A nanobody against a HicB family antitoxin

The surface this nanobody covers consists of a short strand and one face of the helix that follows it. The strand offers backbone groups for hydrogen bonding, and the helix presents acidic and polar side chains followed by a small nonpolar patch. The surface belongs to a type II toxin-antitoxin system HicB family antitoxin from Lachnospiraceae.

The target sequence: MEKGNCYIYPAILTYEPQQEISVVFPDLNCATSGVDEKDAINSARELLECVLCGLKADNEDIPKPTNISDIKLKSNEKAVLIDFKC

The starting nanobody (VHH): QVQLVESGGGLVQAGGSLRLSCTASGYIDKILRMAWYRQAPGKERELVAAIRSNGETEYADSVKGRFTISRDNTKNTVSLQMDSLKPEDTAVYYCNALVFDREIRIAEHFWGQGTQVTVSS

Structure prediction before any mutation:
Amino acid sequence: MEKGNCYIYPAILTYEPQQEISVVFPDLNCATSGVDEKDAINSARELLECVLCGLKADNEDIPKPTNISDIKLKSNEKAVLIDFKC
Amino acid sequence: QVQLVESGGGLVQAGGSLRLSCTASGYIDKILRMAWYRQAPGKERELVAAIRSNGETEYADSVKGRFTISRDNTKNTVSLQMDSLKPEDTAVYYCNALVFDREIRIAEHFWGQGTQVTVSS
């Protein structure tokens, strides 16, 4: 078994009328979007992989994830856990 | 801005083949993923096939073994070889690219206009 760590980060989805769903990773200072919730989650997974692999390649510290229960949400926001299984 | 231009759609008889092509142009930092989606009348848009920058591929169960996605990173081109076509494959096919900009740290989706594929019995 290659001993890659599994990485799990909260992402915040923001819903605006007649707009794409915005996705932000508060711990990683990066963003993406999707046309619906499934697309937004898939795009978030791709973004998470890219950012984490970049940090590893640059030999940079990987920020610790915020606990999803500590995230204060506005009425038009939803928090989801996004995983990257190395 | 990134622009996607699709080609290769058309009318074909069941059992036939088509090859779709899509080229991304404009300012492109890194393409994380290129993909083909399709949407038939009255149905939701669905992923058909995707290919990541590392060559890893994903296919919808309904097309496995019949469709092959490939990517030419030097030309930012993705292709979909569609063999053994069925009437159920009739749809508008859309090219998609997920492009990451390292400077602003945003990954954005870009979509083509769509190309019609029609498979007659």

Residues are numbered sequentially along each chain, without an antibody numbering scheme. All structures here are models, and every effect on binding is a prediction drawn from them rather than a measurement.

At the start, the binder's CDR3 runs along the target strand, with Arg105 and Ala107 each forming a backbone-to-backbone hydrogen bond with target Ala31. On the helix, binder Leu98 and His109 meet target Ser43, and binder Phe100 covers target Leu47 and Cys50. The binder's Leu32 and Arg33 in CDR1 and Arg52 in CDR2 gather around target Glu46. Each round alters the running best, which at first is this starting design.

Round 1. Carrying V99I and I106R, both in CDR3, the nanobody is probably a stronger binder than the starting design. Binder position 99 makes no lasting contact with the target as either valine or isoleucine. At position 106, isoleucine only grazes target Ala31, whereas arginine rests against it, as the long aliphatic stem of that side chain allows. The closer contact may contribute, but the two replacements arrive together and neither can take the credit alone. Both are carried forward.

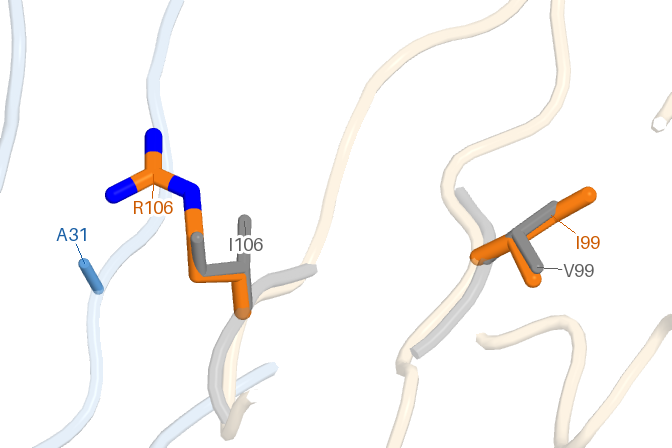
Replacements V99I and I106R with target Ala31, showing old side chains in gray, new ones in orange and target residues in blue. Only one of the repeated predictions is pictured each time, with dashes for its possible hydrogen bonds; some don't hold up in repeat predictions, and the text doesn't count them.

Round 2. As a result of L98R in CDR3, predicted affinity decreases. Binder Leu98 lies against target Ser43 and Glu46. Arginine keeps the Ser43 contact, adds a hydrogen bond to it and forms a salt bridge with target Asp39. However, binder His109 loses its hydrogen bonds to target Ser43 and the Ser33 backbone. The longer, charged side chain seems to gain its partners at a neighbour's expense, and leucine stays.

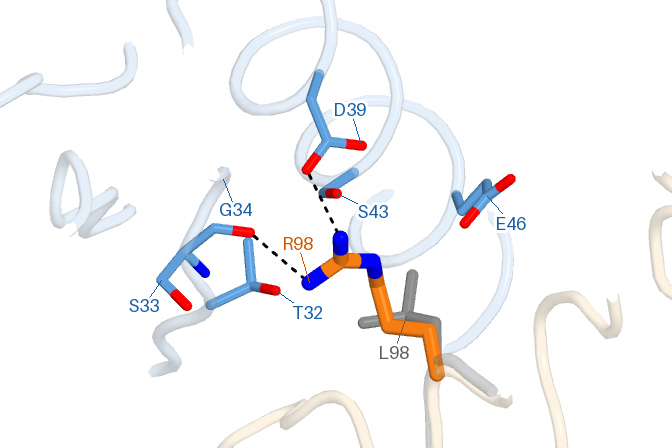
Replacement L98R with target Ser33, Asp39, Ser43 and Glu46.

Round 3. For binding to the target, I104T in CDR3 is predicted to be inconsequential. Neither isoleucine nor the smaller, more polar threonine holds a contact with the target, which probably explains the indifference. The running best keeps Ile104.

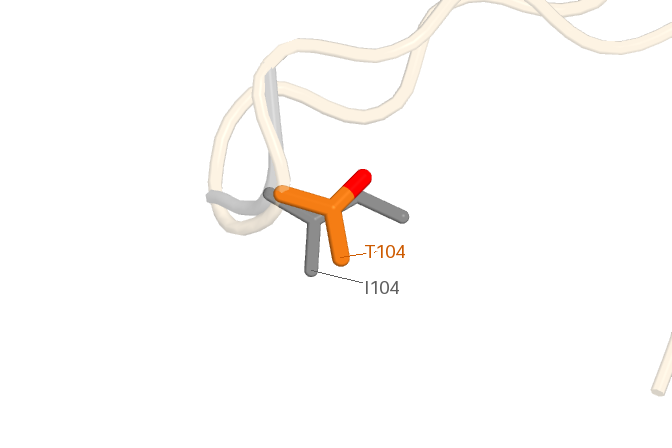
Replacement I104T, with no target residue near enough to be drawn.

Round 4. With L32N in CDR1, the binder is likely on par with the running best. Binder Leu32 touches target Glu46 and Cys50, while the polar asparagine touches only Glu46. Binder Lys30 moves against Cys50, and binder Arg52 exchanges a salt bridge with target Glu49 for one with Asp39. These and other small rearrangements may offset one another. Leucine is retained.

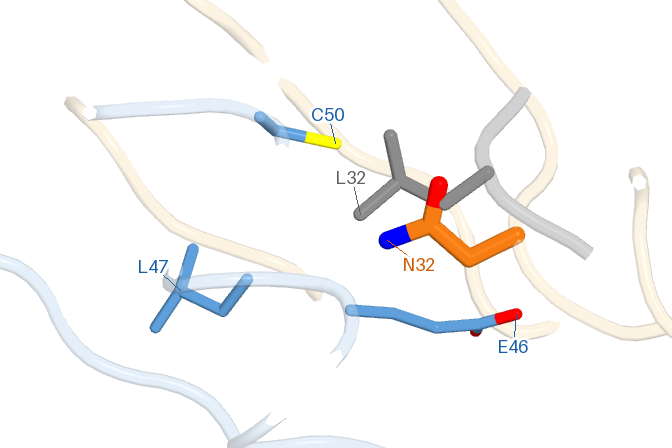
Replacement L32N with target Glu46, Leu47 and Cys50.

Round 5. H109D in CDR3 sends predicted binding sharply down against the running best. Binder His109 hydrogen-bonds to target Ser43 and the backbone of Ser33. Aspartate makes neither bond and places a negative charge near target Glu20. The nanobody settles in a different position, and its Ala107 loses a backbone hydrogen bond to target Thr32. Lost bonds and repulsion between carboxylates plausibly share the blame. Histidine stays.

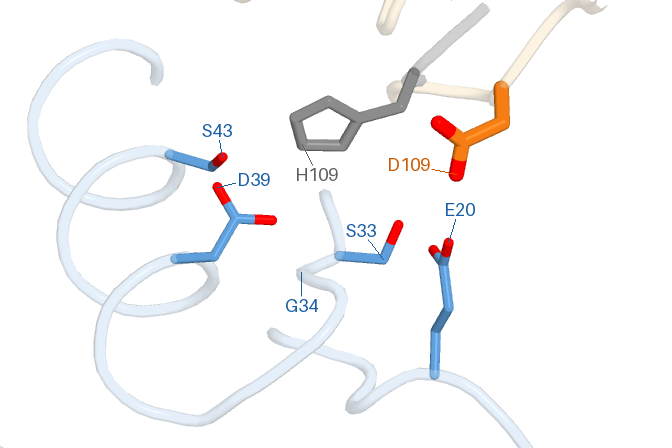
Replacement H109D with target Glu20, Ser33, Asp39 and Ser43.

Round 6. Under the R106K variant in CDR3, interaction with the target is expected to be disfavoured. Lysine lies against target Ala31 just as arginine does, and it carries the same charge. The contacts do not explain the loss, although the result suggests that positive charge alone is not what this position needs. Arg106 remains.

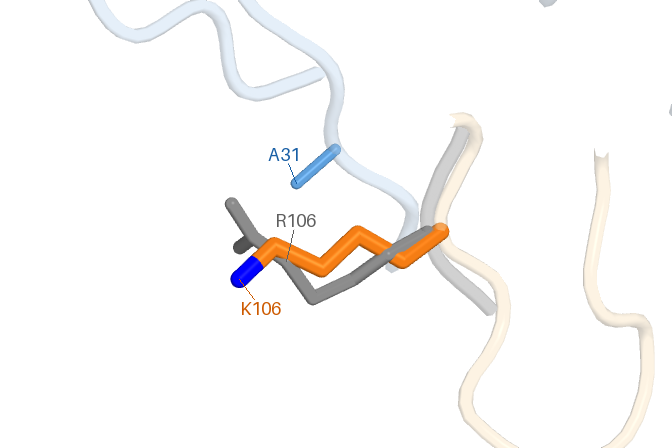
Replacement R106K with target Ala31.

Round 7. Carrying R33L in CDR1 and L98R in CDR3, the nanobody is probably a weaker binder than the running best. In the running best, binder Arg33 forms a salt bridge with target Asp39; leucine gives that up and only brushes Glu46. Binder Arg98 takes over Asp39 and hydrogen-bonds to target Ser43, while binder His109 again loses the Ser33 backbone, now bonding to target Glu20. Removing the arginine at 33 therefore does not rescue L98R, though the effect of Leu33 alone is unknown. Neither replacement is kept.

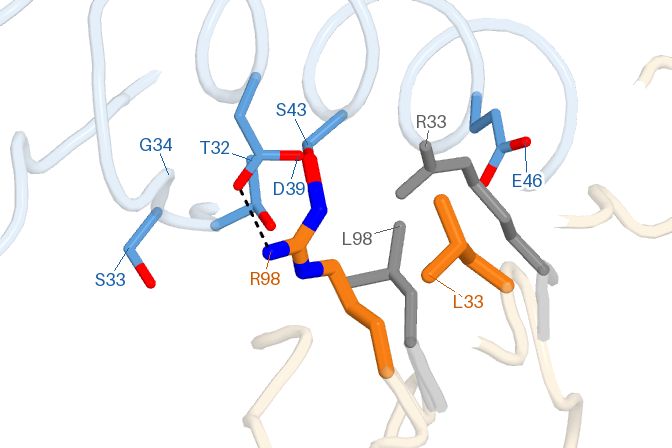
Replacements R33L and L98R with target Ser33, Asp39, Ser43 and Glu46.

Round 8. As a result of R33L in CDR1 and R105D in CDR3, computed affinity decreases. Binder Leu33 again forfeits the salt bridge with target Asp39, this time only skimming that residue. Binder Asp105 preserves the contact with target Cys30 and the backbone pairing with Ala31, but loses the hydrogen bonds to the backbone of Leu28 and Asn29. Aspartate cannot donate to backbone carbonyls as arginine can, which offers one possible reason, but the cost cannot be divided between the two replacements. Both are dropped.

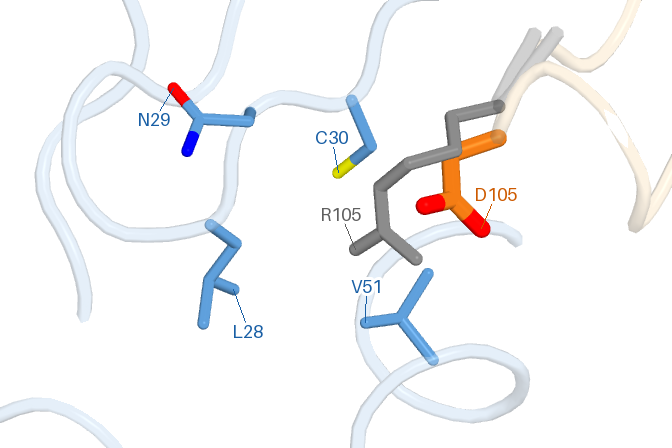
Replacement R105D with target Leu28, Asn29 and Cys30.

Round 9. For binding to the target, R33I in CDR1 is predicted to be beneficial. The binder gives up its salt bridge from Arg33 to target Asp39, and isoleucine instead rests against Glu46. Binder Tyr37, in the framework, comes into contact with target Val35. Binder Arg52 gains a hydrogen bond to target Asn42, though it also loses Glu49 and approaches the positively charged Arg45. A compact, branched side chain may fit the helix better than a flexible, charged one; leucine, tried only in pairs, gives no clean comparison. Ile33 joins the running best.

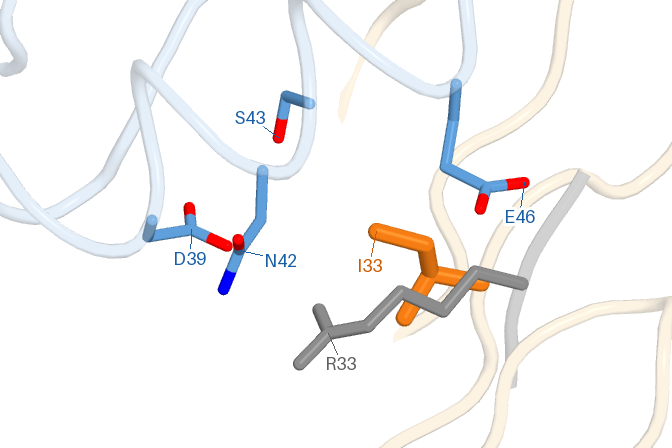
Replacement R33I with target Asp39, Asn42, Ser43 and Glu46.

Round 10. With R105N in CDR3, the binder is likely on par with the running best. Asparagine reproduces the contacts of arginine: hydrogen bonds to the backbone of target Leu28 and Asn29, contact with Cys30 and backbone pairing with Ala31. Its amide can donate hydrogen bonds, unlike the aspartate of round 8, so the position seems to value a donor more than a positive charge. Arg105 stays in place.

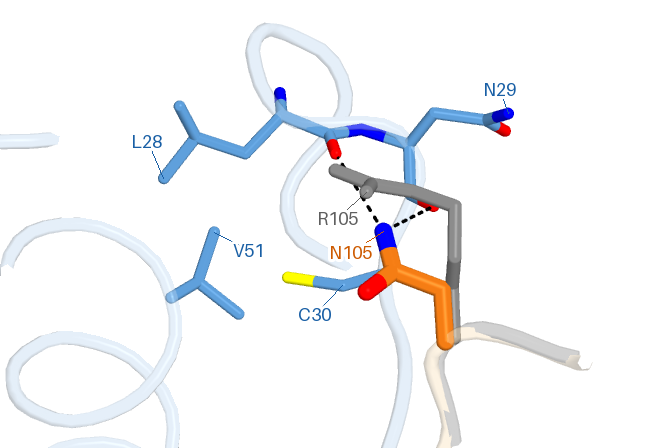
Replacement R105N with target Leu28, Asn29 and Cys30.

Round 11. L98R, now alongside Ile33, takes predicted binding far below that of the running best. Binder Leu98 sits against target Ser43, whereas arginine reaches to Asp39 and the backbone of Ser33. Those are the very partners of binder His109 in the running best, and the histidine loses both. As in rounds 2 and 7, the new salt bridge appears to be poor compensation for displacing His109. Leucine is retained.

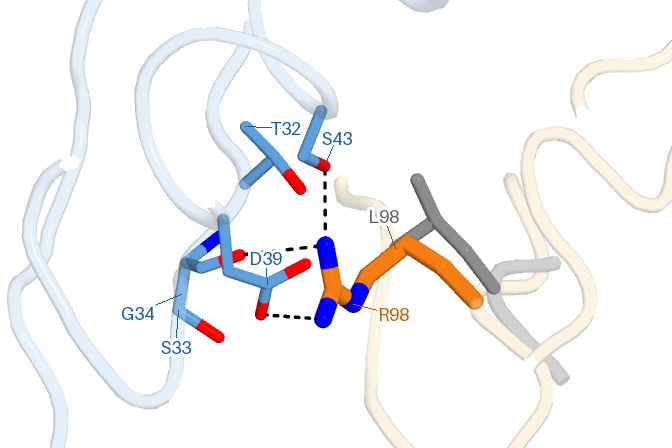
Replacement L98R with target Ser33, Asp39 and Ser43.

Round 12. Under the H109D variant, also alongside Ile33, interaction with the target is expected to be strongly disfavoured. The hydrogen bonds from binder His109 to target Asp39 and the Ser33 backbone disappear, and the new carboxylate again sits near target Glu20. Binder Tyr37 also leaves target Val35. A site bordered by acidic residues seems a poor home for another acid, and histidine remains.

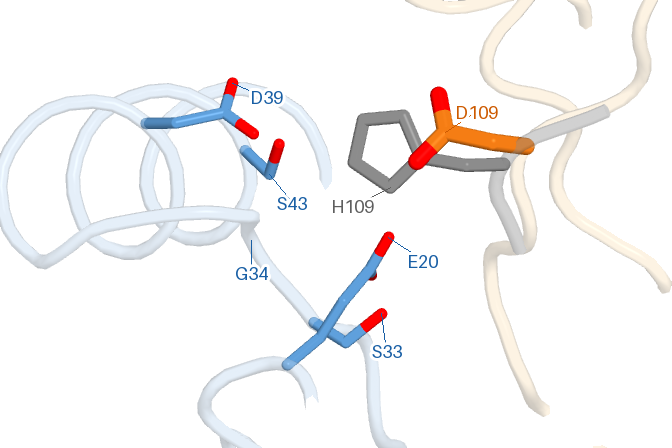
Replacement H109D with target Glu20, Ser33 and Asp39.

Round 13. Carrying R106L in CDR3, the nanobody is probably no different a binder from the running best. Leucine lies against target Ala31 as arginine does, so a charge appears unnecessary here. Since lysine makes the same contact and fares worse, contact with Ala31 cannot by itself account for the preferences at this position. Arg106 is kept.

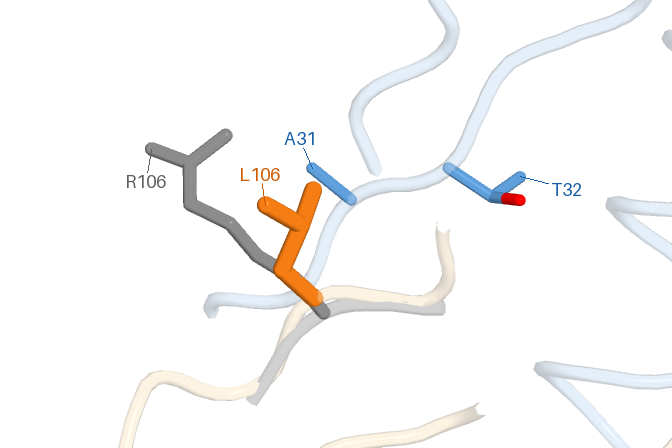
Replacement R106L with target Ala31 and Thr32.

Round 14. As a result of H109W in CDR3, predicted affinity decreases steeply. Tryptophan keeps the hydrogen bond to the backbone of target Ser33 but bonds to Ser43 in place of Asp39, and binder Tyr37 loses target Val35. The bonds alone hardly explain so large a fall; the bulkier ring may be difficult to accommodate between strand and helix. With both a smaller acid and a larger aromatic faring badly, the site appears to select for histidine's particular size and bonding pattern. His109 stays.

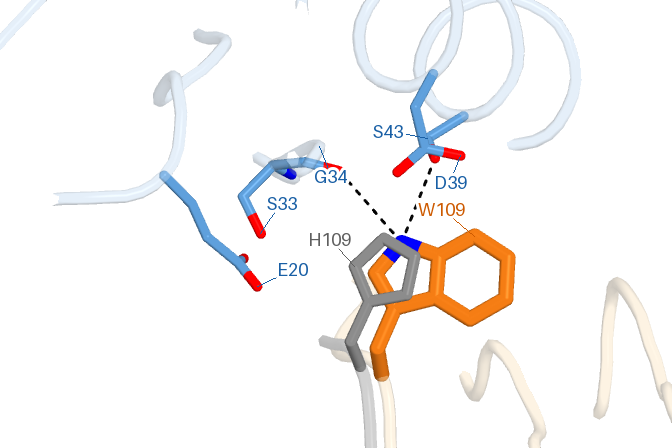
Replacement H109W with target Ser33, Asp39 and Ser43.

Round 15. For binding to the target, R52F in CDR2 is predicted to be beneficial. Binder Arg52 has a salt bridge with target Glu46 and a hydrogen bond to Asn42, but it also lies near the like-charged target Arg45. Phenylalanine rests against Asn42 and Glu46, and the backbone of binder Ser53 gains a hydrogen bond to Glu46. The ring probably covers this part of the helix well while relieving the repulsion, which together would outweigh the lost salt bridge. Phe52 is carried forward.

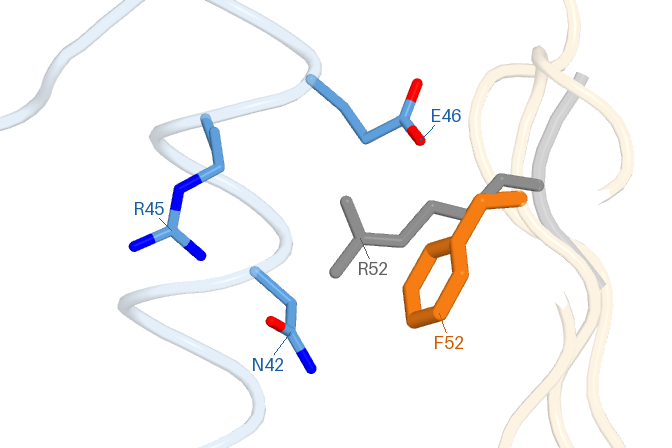
Replacement R52F with target Asn42, Arg45 and Glu46.

Round 16. With I104T in CDR3, now in the presence of Ile33 and Phe52, the binder is likely on par with the running best. As in round 3, neither side chain engages the target in any sustained way. Isoleucine is retained.

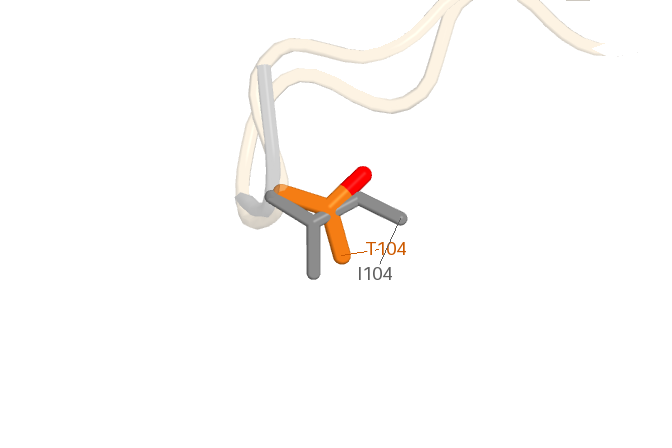
Replacement I104T, with no target residue within drawing range.

Round 17. L32I in CDR1 and F52S in CDR2 bring predicted binding down sharply against the running best. Binder Ile32 keeps leucine's contacts with target Glu46 and Cys50 and adds Leu47. Binder Ser52 holds no contact where phenylalanine covered target Asn42 and Glu46. Binder Ser53 loses its backbone bond to Glu46, and binder Ile33 and Tyr37 come away from target Asn42 and Val35, respectively. Loss of the ring is the likelier cause, but neither replacement is tested alone. Both are discarded.

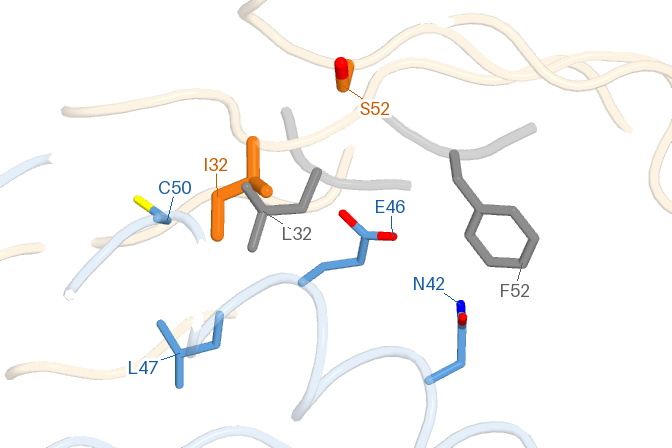
Replacements L32I and F52S with target Asn42, Glu46, Leu47 and Cys50.

Round 18. Under the variant with F52I in CDR2 and L98Y in CDR3, interaction with the target is expected to be strongly disfavoured. In the running best, binder Phe52 covers target Asn42 and Glu46, and binder Leu98 meets Ser43. The variant cannot be placed reliably on the target, so no new contacts can be described. Losing the ring at 52, crowding at 98, or both could be responsible. Neither replacement is kept.

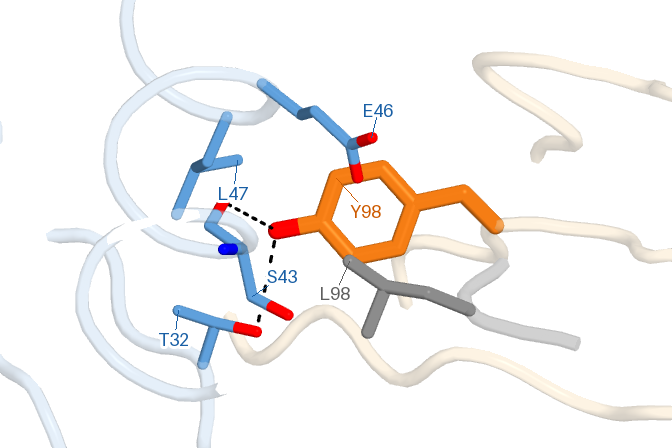
Replacement L98Y with target Thr32, Ser43, Glu46 and Leu47.

The best design overall is the one from round 15, which carries R33I, R52F, V99I and I106R. It is predicted to bind far better than the starting nanobody, and its interface is modelled with confidence.

The final sequence: QVQLVESGGGLVQAGGSLRLSCTASGYIDKILIMAWYRQAPGKERELVAAIFSNGETEYADSVKGRFTISRDNTKNTVSLQMDSLKPEDTAVYYCNALIFDREIRRAEHFWGQGTQVTVSS

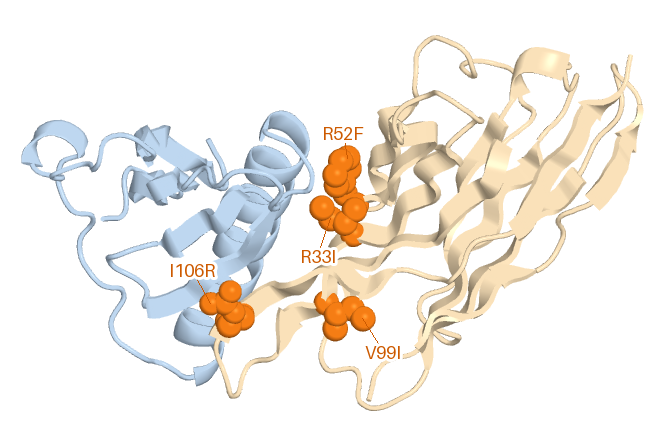
The whole final complex, with the target in pale blue, the binder in pale orange and the side chains that differ from the start as orange spheres.

Along the target strand, the predictions favor a CDR3 that pairs with Ala31 through the backbone of binder residues 105 and 107. Position 105 suits a hydrogen-bond donor, arginine or asparagine, for the backbone of target Leu28 and Asn29. Position 106 accepts arginine or leucine better than lysine, and position 104 takes isoleucine or threonine equally well. The most demanding position tested is binder His109, which links the target's Ser33 backbone to Asp39, with Leu98 beside it against target Ser43.

On the helix, the predictions favor nonpolar cover even over acidic residues: a branched isoleucine at binder position 33 and an aromatic ring at 52, both against target Asn42 and Glu46. Binder Leu32 meets target Glu46 and Cys50, although asparagine is tolerated there. Several binder residues that are never varied complete the modelled interface: Phe100 on target Leu47, Cys50 and Val51, Tyr37 and Trp111 on Val35, Ser53 bonded to Glu46, and Glu58 paired with Lys38.

The predictions argue against an acid or a bulky ring at binder position 109 and against an arginine at 98 that displaces the histidine. With less certainty, they also discourage an acid at 105 and a smaller side chain in place of Phe52. On this surface, a salt bridge appears to be worth less than a close fit that leaves neighbouring hydrogen bonds intact.